Shaping a nanobody against the YjcQ protein

The target was YjcQ, a protein from Eubacteriales, and the sequence used may represent a single domain of it. Its binding site combined a helical surface, bearing aromatic and charged side chains, with loops that offered serines, hydrophobic side chains and exposed backbone.

Target sequence: MDNFKVIYKILRSLEKNMGNDEFDIKSVSAERTNISFERWEQLLIMMQDEGYIKGLVLSSGLSSTYRHITEPIRPQITIKGLEYLAENSLMRKAKEALKMAGEIL

Starting nanobody sequence: EVQLVESGGGLVQPGGSLRLSCAASGFPISKGINSWVRQAPGKGLEWIGRIILFDHTDYNPSLKSLVTISRDNSKNTLYLQMNSLRAEDTATYYCATDVYDESTGEVESYWGQGTTVTVSS

This is the structural model for those sequences.
Amino acid sequence: MDNFKVIYKILRSLEKNMGNDEFDIKSVSAERTNISFERWEQLLIMMQDEGYIKGLVLSSGLSSTYRHITEPIRPQITIKGLEYLAENSLMRKAKEALKMAGEIL
Amino acid sequence: EVQLVESGGGLVQPGGSLRLSCAASGFPISKGINSWVRQAPGKGLEWIGRIILFDHTDYNPSLKSLVTISRDNSKNTLYLQMNSLRAEDTATYYCATDVYDESTGEVESYWGQGTTVTVSS
Repeated sequence: MDNFKVIYKILRSLEKNMGNDEFDIKSVSAERTNISFERWEQLLIMMQDEGYIKGLVLSSGLSSTYRHITEPIRPQITIKGLEYLAENSLMRKAKEALKMAGEIL
Repeated sequence: EVQLVESGGGLVQPGGSLRLSCAASGFPISKGINSWVRQAPGKGLEWIGRIILFDHTDYNPSLKSLVTISRDNSKNTLYLQMNSLRAEDTATYYCATDVYDESTGEVESYWGQGTTVTVSS
């Protein structure tokens, strides 16, 4: 699966579940998004590093070159993440409008 | 209090297998990032591997085919299975855990005392 499709799916799920205390991140797990756990974890960490999400607890374990997510795992979408979703929605609407314009004209 | 106690060390013949245990108390083992590390006589620490979120594992590439890390949450215990043991696997084996402390907002590391494995004829 495309990395940006996975990012979008995760951010969309977090947006839909804003304020839901019972939201479970496993609903958009590596298995549910059909990617490896290693890629899934890296995408979440990257989204946090870039400010699209917050609330991940990270550990730099012994002899590791990169960080791992630990419990609790309760990521939250940020304003920057919401802006990302809005831009992608506008790009889709523009593409649809261009397609419809070709059909009308 | 967080405590880790390793057990299962001892003398084993070359080619043999051994399972080490790390009993945890004071926190649920499932909530930590749990690691195995060893130190051969006269050498530095060597990372073996860890068990992370949702029981996924990450291994030292040089040891990956020889070791398996697992945990039993009902017994609050971490395991290291070692196969095809050789003399160079003689070492003291430590478990360690990284646990988030909500009161401080920091990840804290805890270590066991170690258990000694000797691989010899």

Residues are numbered sequentially along each chain, not by an antibody convention. Every structure and outcome described here was computed, and none was measured in a laboratory.

In the starting model, the binder's CDR2 loop lay against target Phe37 and its neighbours, while CDR1 met target His68, Thr70 and Glu71. CDR3 and the framework tryptophans reached the target loop around Ser59 and Leu62. Each new design was made from the best design so far and compared with it.

The first design carried Asp98→Leu in CDR3, and its predicted binding was far worse than that of the starting nanobody. The aspartate had formed a hydrogen bond with target Ser59, which a leucine side chain cannot do. The variant could not be placed reliably on the target, so the need for a polar group here was only an inference.

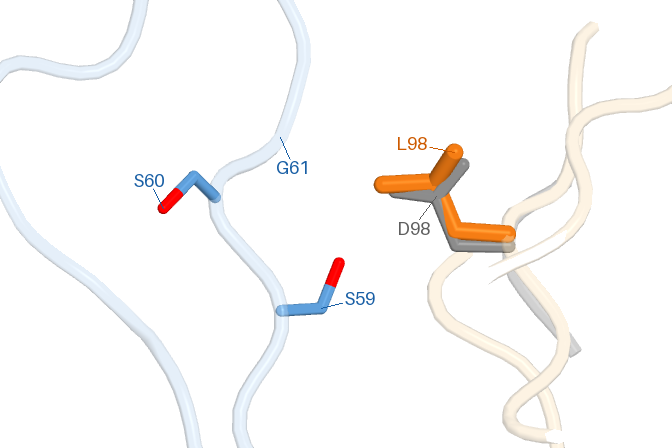
Asp98→Leu is overlaid on the earlier pose, with the old side chain in gray, the new one in orange, and target Ser59, Ser60 and Gly61 in blue. Dashes in these pictures mark polar contacts in a single prediction; only those that persist from model to model count as bonds in the text.

According to the prediction, the Leu53→Asp/Glu102→Ser variant bound far less well than the starting design. Leu53 in CDR2 had rested against target Phe37, Ile69, Glu71 and Ile73, whereas Glu102 in CDR3 only grazed target Pro72. No dependable pose emerged. A charge in that largely hydrophobic patch was the likelier cause, although this design did not separate the swaps.

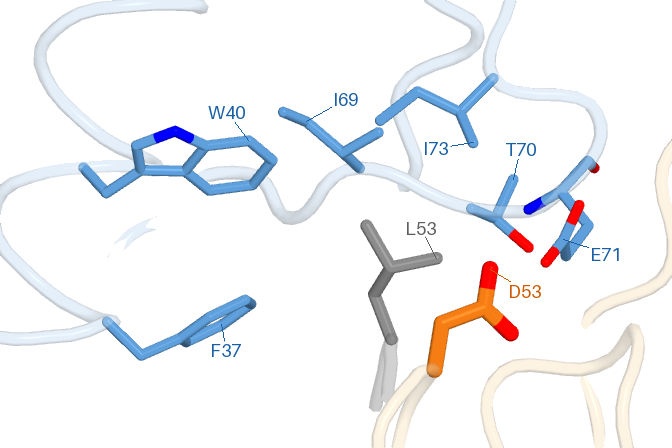
Leu53→Asp is overlaid on the earlier pose among target Phe37, Trp40, Ile69, Glu71 and Ile73.

With Ile52→Arg in CDR2, modelled affinity was higher than at the start. Arginine kept the isoleucine's packing against target Phe37 and His68, and added a salt bridge to target Glu41 and a hydrogen bond to His68. Its longer reach may have suited this surface better than a short, branched side chain. Nearby, binder His56 gained a hydrogen bond to target Glu38, while binder Asp58 now lay close to that same negative charge. The swap was carried forward.

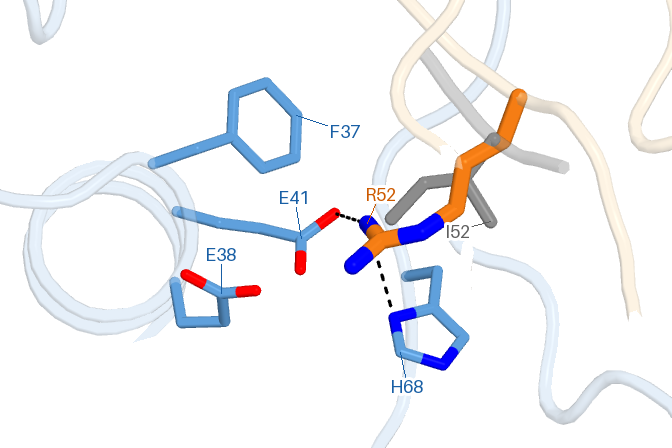
Ile52→Arg is shown with target Phe37, Glu38, Glu41 and His68.

Following Leu53→Asn, the binder was expected to hold the target far less tightly than the best design so far. Asparagine made a hydrogen bond to the backbone of target Ile69 and still touched Glu71 and Ile73, but it gave up the packing against Phe37 and Ile69. Binder Phe54 picked up contact with target Phe37. Apparently neither gain made up for the leucine's hydrophobic fit.

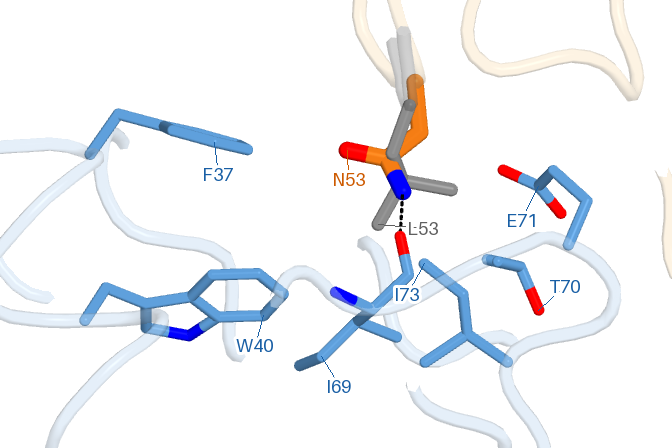
Leu53→Asn is shown with target Phe37, Trp40, Ile69, Glu71 and Ile73.

The Ser30→Gly/Asp58→Asn variant was predicted to gain affinity. Ser30 in CDR1 had only brushed target Glu71, and glycine made no lasting contact. In CDR2, neutral Asn58 formed a hydrogen bond with target Glu38 where two negative charges had faced each other, and binder His56 now also packed against that glutamate. Turning repulsion into a hydrogen bond was the plausible explanation, though the glycine may have contributed. Both swaps joined Arg52 in the best design so far.

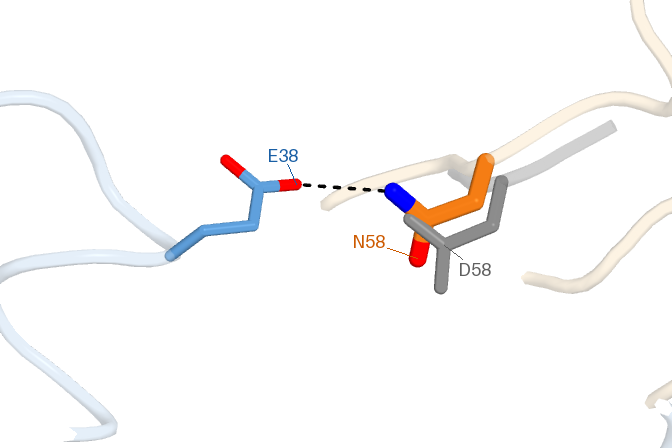
Asp58→Asn is shown beside target Glu38.

When Arg52→Phe was applied, computed binding stayed about level. The arginine had by now formed salt bridges with target Glu38 and Glu41, along with its hydrogen bond to His68. Phenylalanine lost these but still lay against target Phe37 and His68, and binder Leu53 gained contact with target Trp40. Aromatic packing seemed able to stand in for the polar bonds. Arg52 was retained.

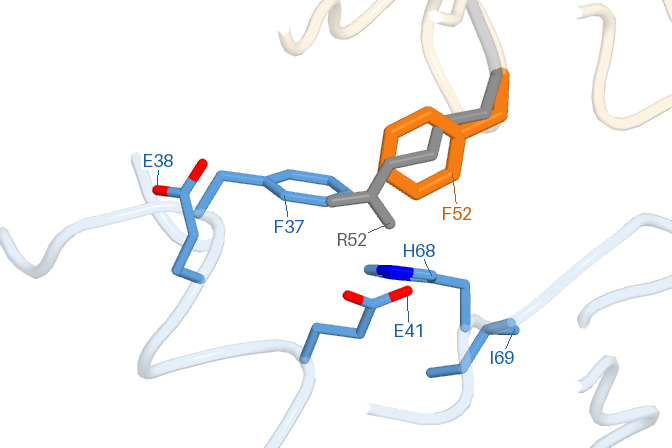
Arg52→Phe is shown with target Phe37, Glu38, Glu41, His68 and Ile69.

For Arg52→Gln/Tyr100→Trp, the prediction was roughly equivalent to that for the best design so far. Glutamine touched target Phe37 and formed a hydrogen bond with Glu41, without the arginine's salt bridges or its contact with His68. In CDR3, tryptophan covered target Val57 and Pro72 as tyrosine had. Binder Ile33 and Leu53 gained packing against target His68 and Trp40, respectively, while binder His56 lost its packing against target Glu38. The changes may have balanced, and neither swap was kept.

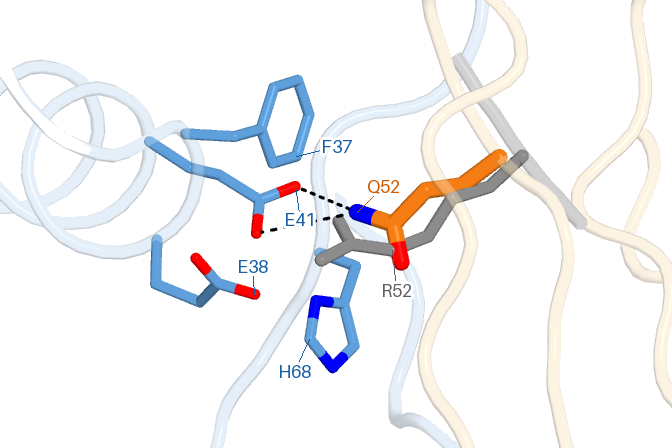
Arg52→Gln is shown with target Phe37, Glu38, Glu41 and His68.

The Asp98→Glu variant, according to the prediction, bound better than the best design so far. Glutamate preserved the hydrogen bond to target Ser59 and added bonds to the backbone of target Gly61 and Leu62. Since the charge was unchanged, the extra methylene group probably helped by bringing the carboxylate within reach of the loop's backbone amides. Glu98 was carried forward.

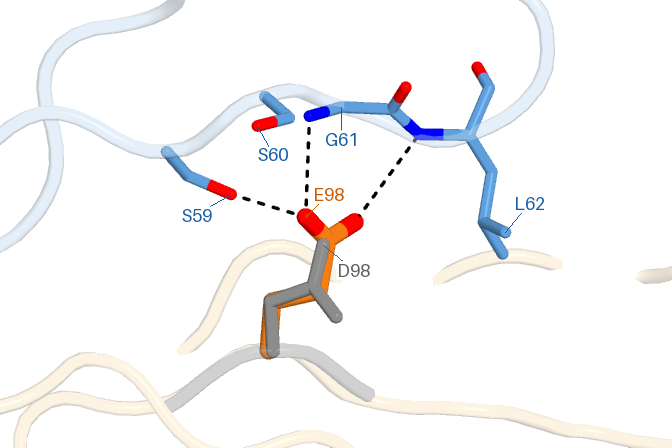
Asp98→Glu is shown with target Ser59, Ser60, Gly61 and Leu62.

With Leu53→Asp on its own, modelled affinity was far lower. The leucine had been nestled among target Phe37, Trp40, Ile69, Glu71 and Ile73, and the variant had no trustworthy placement. This swap was thus enough by itself to cause a large predicted loss. Aspartate presumably removed hydrophobic packing, as asparagine had, and also set a negative charge near target Glu71.

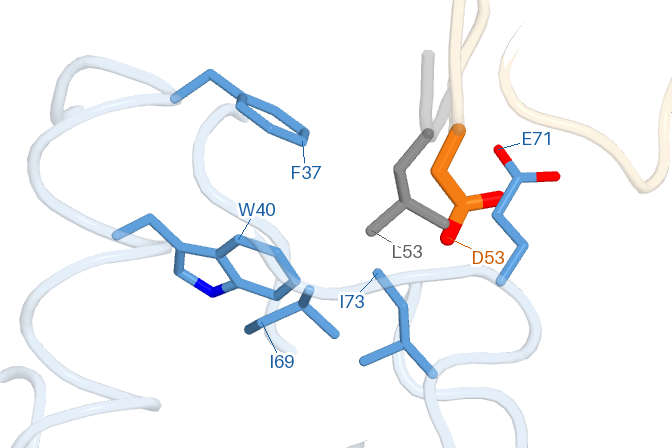
Leu53→Asp is shown with target Phe37, Trp40, Ile69, Glu71 and Ile73.

Following His56→Tyr/Ser103→Glu, the nanobody was expected to bind less tightly. Tyrosine in CDR2 kept the contact with target Phe37 but lost the histidine's packing and hydrogen bond with target Glu38. The bond from binder Asn58 to that glutamate also disappeared. Position 103 in CDR3 made no persistent contact before or after, so the disruption around Glu38 was the likelier cause, although an effect of the added charge could not be excluded.

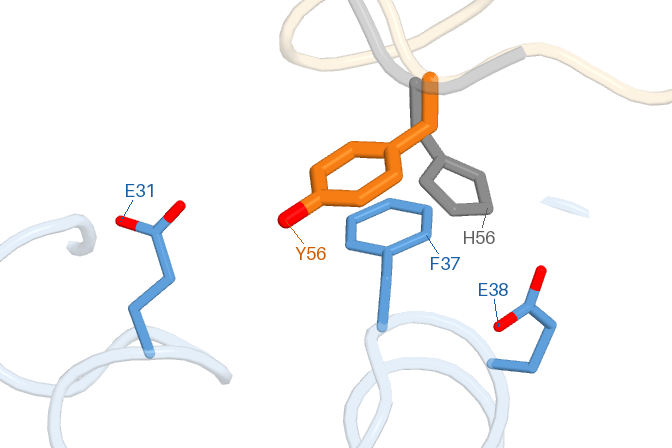
His56→Tyr is shown with target Glu31, Phe37 and Glu38.

The Glu98→Arg variant was predicted to keep about the affinity of the best design so far. Arginine still formed a hydrogen bond with target Ser59, and it bonded to the backbone of Ser60 in place of Gly61 and Leu62. Binder Val107 also settled against target Ser59. Tolerance of a charge reversal suggested that reach and hydrogen bonding mattered more here than the sign of the charge. Glu98 stayed.

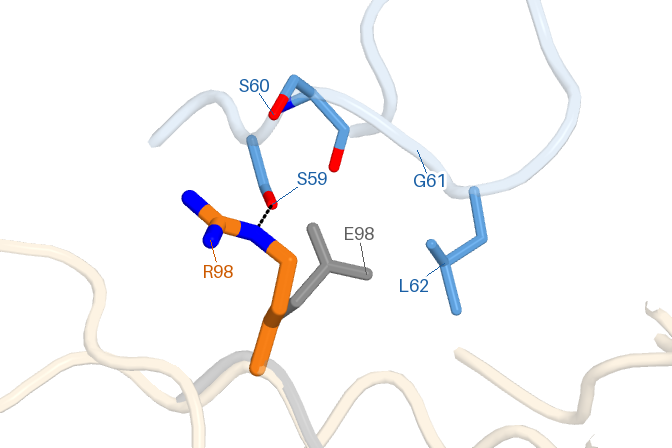
Glu98→Arg is shown with target Ser59, Ser60, Gly61 and Leu62.

When Arg50→Asn was applied in CDR2, computed binding went down. The arginine had lain against target His68 and donated a hydrogen bond to the backbone of target Leu62. Asparagine, probably too short to span that gap, only skimmed target Ser63 and His68. Binder Glu98 also lost its bond to target Leu62, and binder His56 its packing against target Glu38.

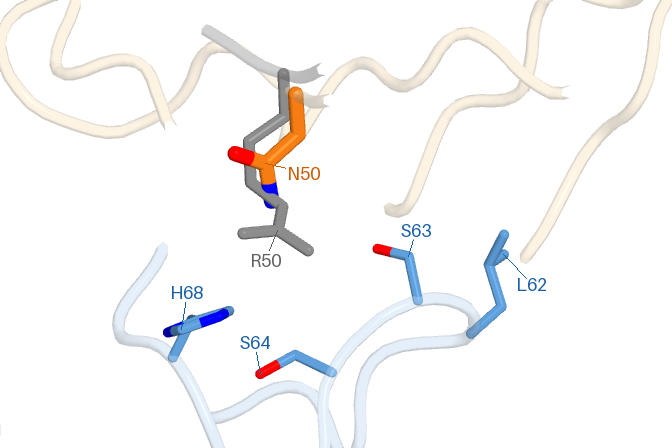
Arg50→Asn is shown with target Leu62, Ser63, Ser64 and His68.

For Lys31→Tyr/Arg52→Tyr, predicted binding was about equal to that of the best design so far. Position 31 in CDR1 kept its contact with target Glu71 and its hydrogen bond to target Thr70, which came from the binder's backbone and so did not require lysine. Tyr52 packed against target Phe37, Glu41 and His68, with hydrogen bonds to Glu41 and His68 perhaps offsetting the lost salt bridge. Binder His56 no longer packed against target Glu38. Neither swap was adopted.

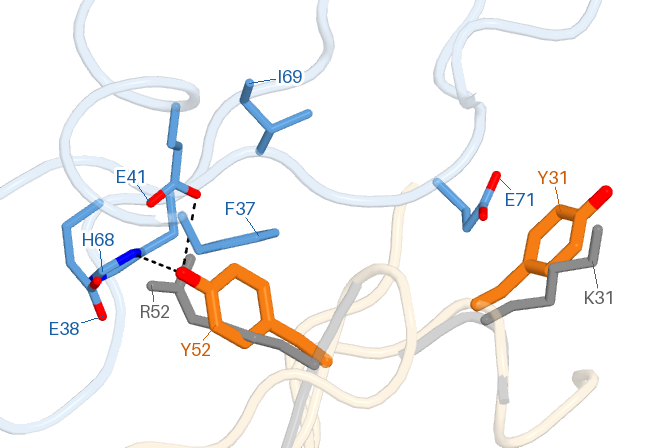
Lys31→Tyr/Arg52→Tyr is shown with target Phe37, Glu38, Glu41, His68, Ile69 and Glu71.

According to the prediction, the Arg50→Thr variant bound far worse than the best design so far. Threonine made only a glancing contact with target Ser63, leaving His68 and the Leu62 backbone without their arginine partner. Binder Glu98 again lost its bond to target Leu62. Together with the asparagine result, this suggested that the long arginine helped hold the target loop where Glu98 could engage it.

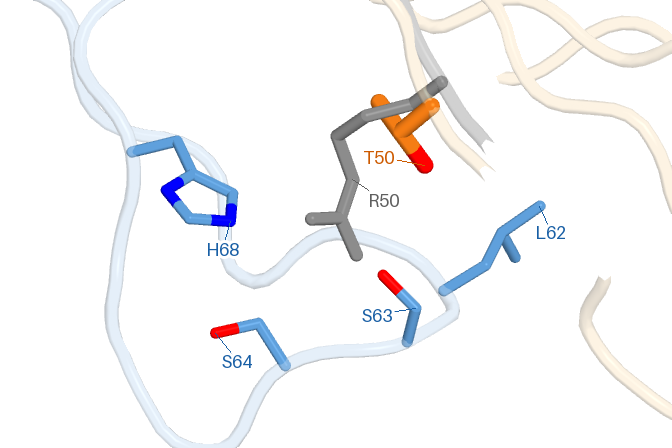
Arg50→Thr is shown with target Leu62, Ser63, Ser64 and His68.

With His56→Val, modelled affinity was lower. Valine maintained contact with target Phe37, which binder Phe54 now touched as well, but it neither packed against target Glu38 nor bonded to it. Tyrosine had lost the same interactions, so histidine probably suited this position because it could engage the aromatic ring and the carboxylate together.

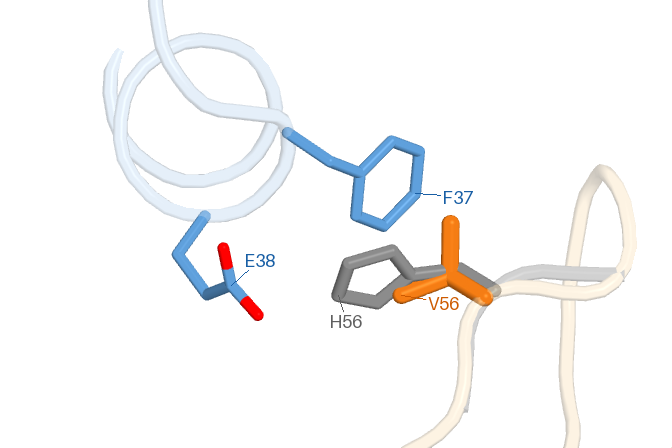
His56→Val is shown with target Phe37 and Glu38.

Following Val107→Tyr in CDR3, the nanobody was expected to bind far less tightly. Valine had made only light contact with target Val57, Leu58, Ser59 and Thr70. Tyrosine packed against Leu58 and Ser59 and bonded to their backbone, while binder Ile33 and Phe54 gained contact with target His68 and Ile73, respectively. However, binder Lys31 lost its backbone bond to target Thr70, binder Arg50 left target His68, and binder Tyr100 left target Pro72. The bulky ring seemed to win its local contacts by shifting the binder away from established ones.

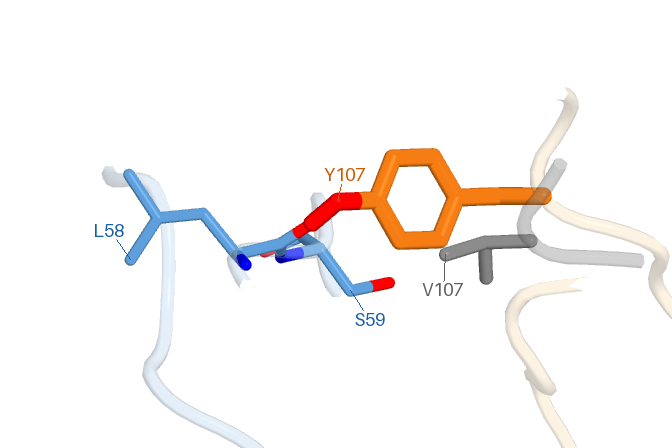
Val107→Tyr is shown with target Leu58 and Ser59, with the earlier binder overlaid on the new pose.

The best design overall carried Ser30→Gly/Ile52→Arg/Asp58→Asn/Asp98→Glu. It was predicted to bind far better than the starting nanobody, and its interface was modelled with moderate confidence.

Final nanobody sequence: EVQLVESGGGLVQPGGSLRLSCAASGFPIGKGINSWVRQAPGKGLEWIGRIRLFDHTNYNPSLKSLVTISRDNSKNTLYLQMNSLRAEDTATYYCATEVYDESTGEVESYWGQGTTVTVSS

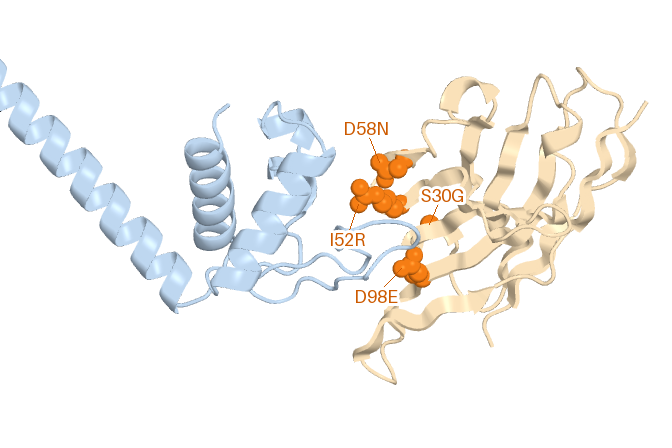
The whole final complex is shown with the target in pale blue, the binder in pale orange, and the side chains that differ from the start as orange spheres.

For this target, the predictions favored a hydrophobic anchor in CDR2 with well-placed polar groups around it. Binder Leu53 supplied the anchor against target Phe37, Trp40, Ile69 and Ile73. Binder Arg50 spanned target His68 and the Leu62 backbone, while histidine at 56 and a neutral hydrogen-bond donor at 58 suited target Glu38. Position 52 did better with arginine than with isoleucine, but a salt bridge appeared dispensable, since phenylalanine did about as well, as did glutamine and tyrosine in paired swaps. At position 98, the preference was for a long polar side chain of either charge that reached target Ser59 and the adjoining backbone. The binder's Lys31 backbone, Ile33, Trp47, Phe54, Tyr100 and Trp111 completed the modelled interface.

The predictions disfavored small polar or acidic residues at binder position 53, short side chains at 50, leucine at 98, replacements at 56 that abandoned target Glu38, and probably a negative charge at 58. They also favored valine over bulky tyrosine at 107, where new local contacts came at the expense of the wider interface.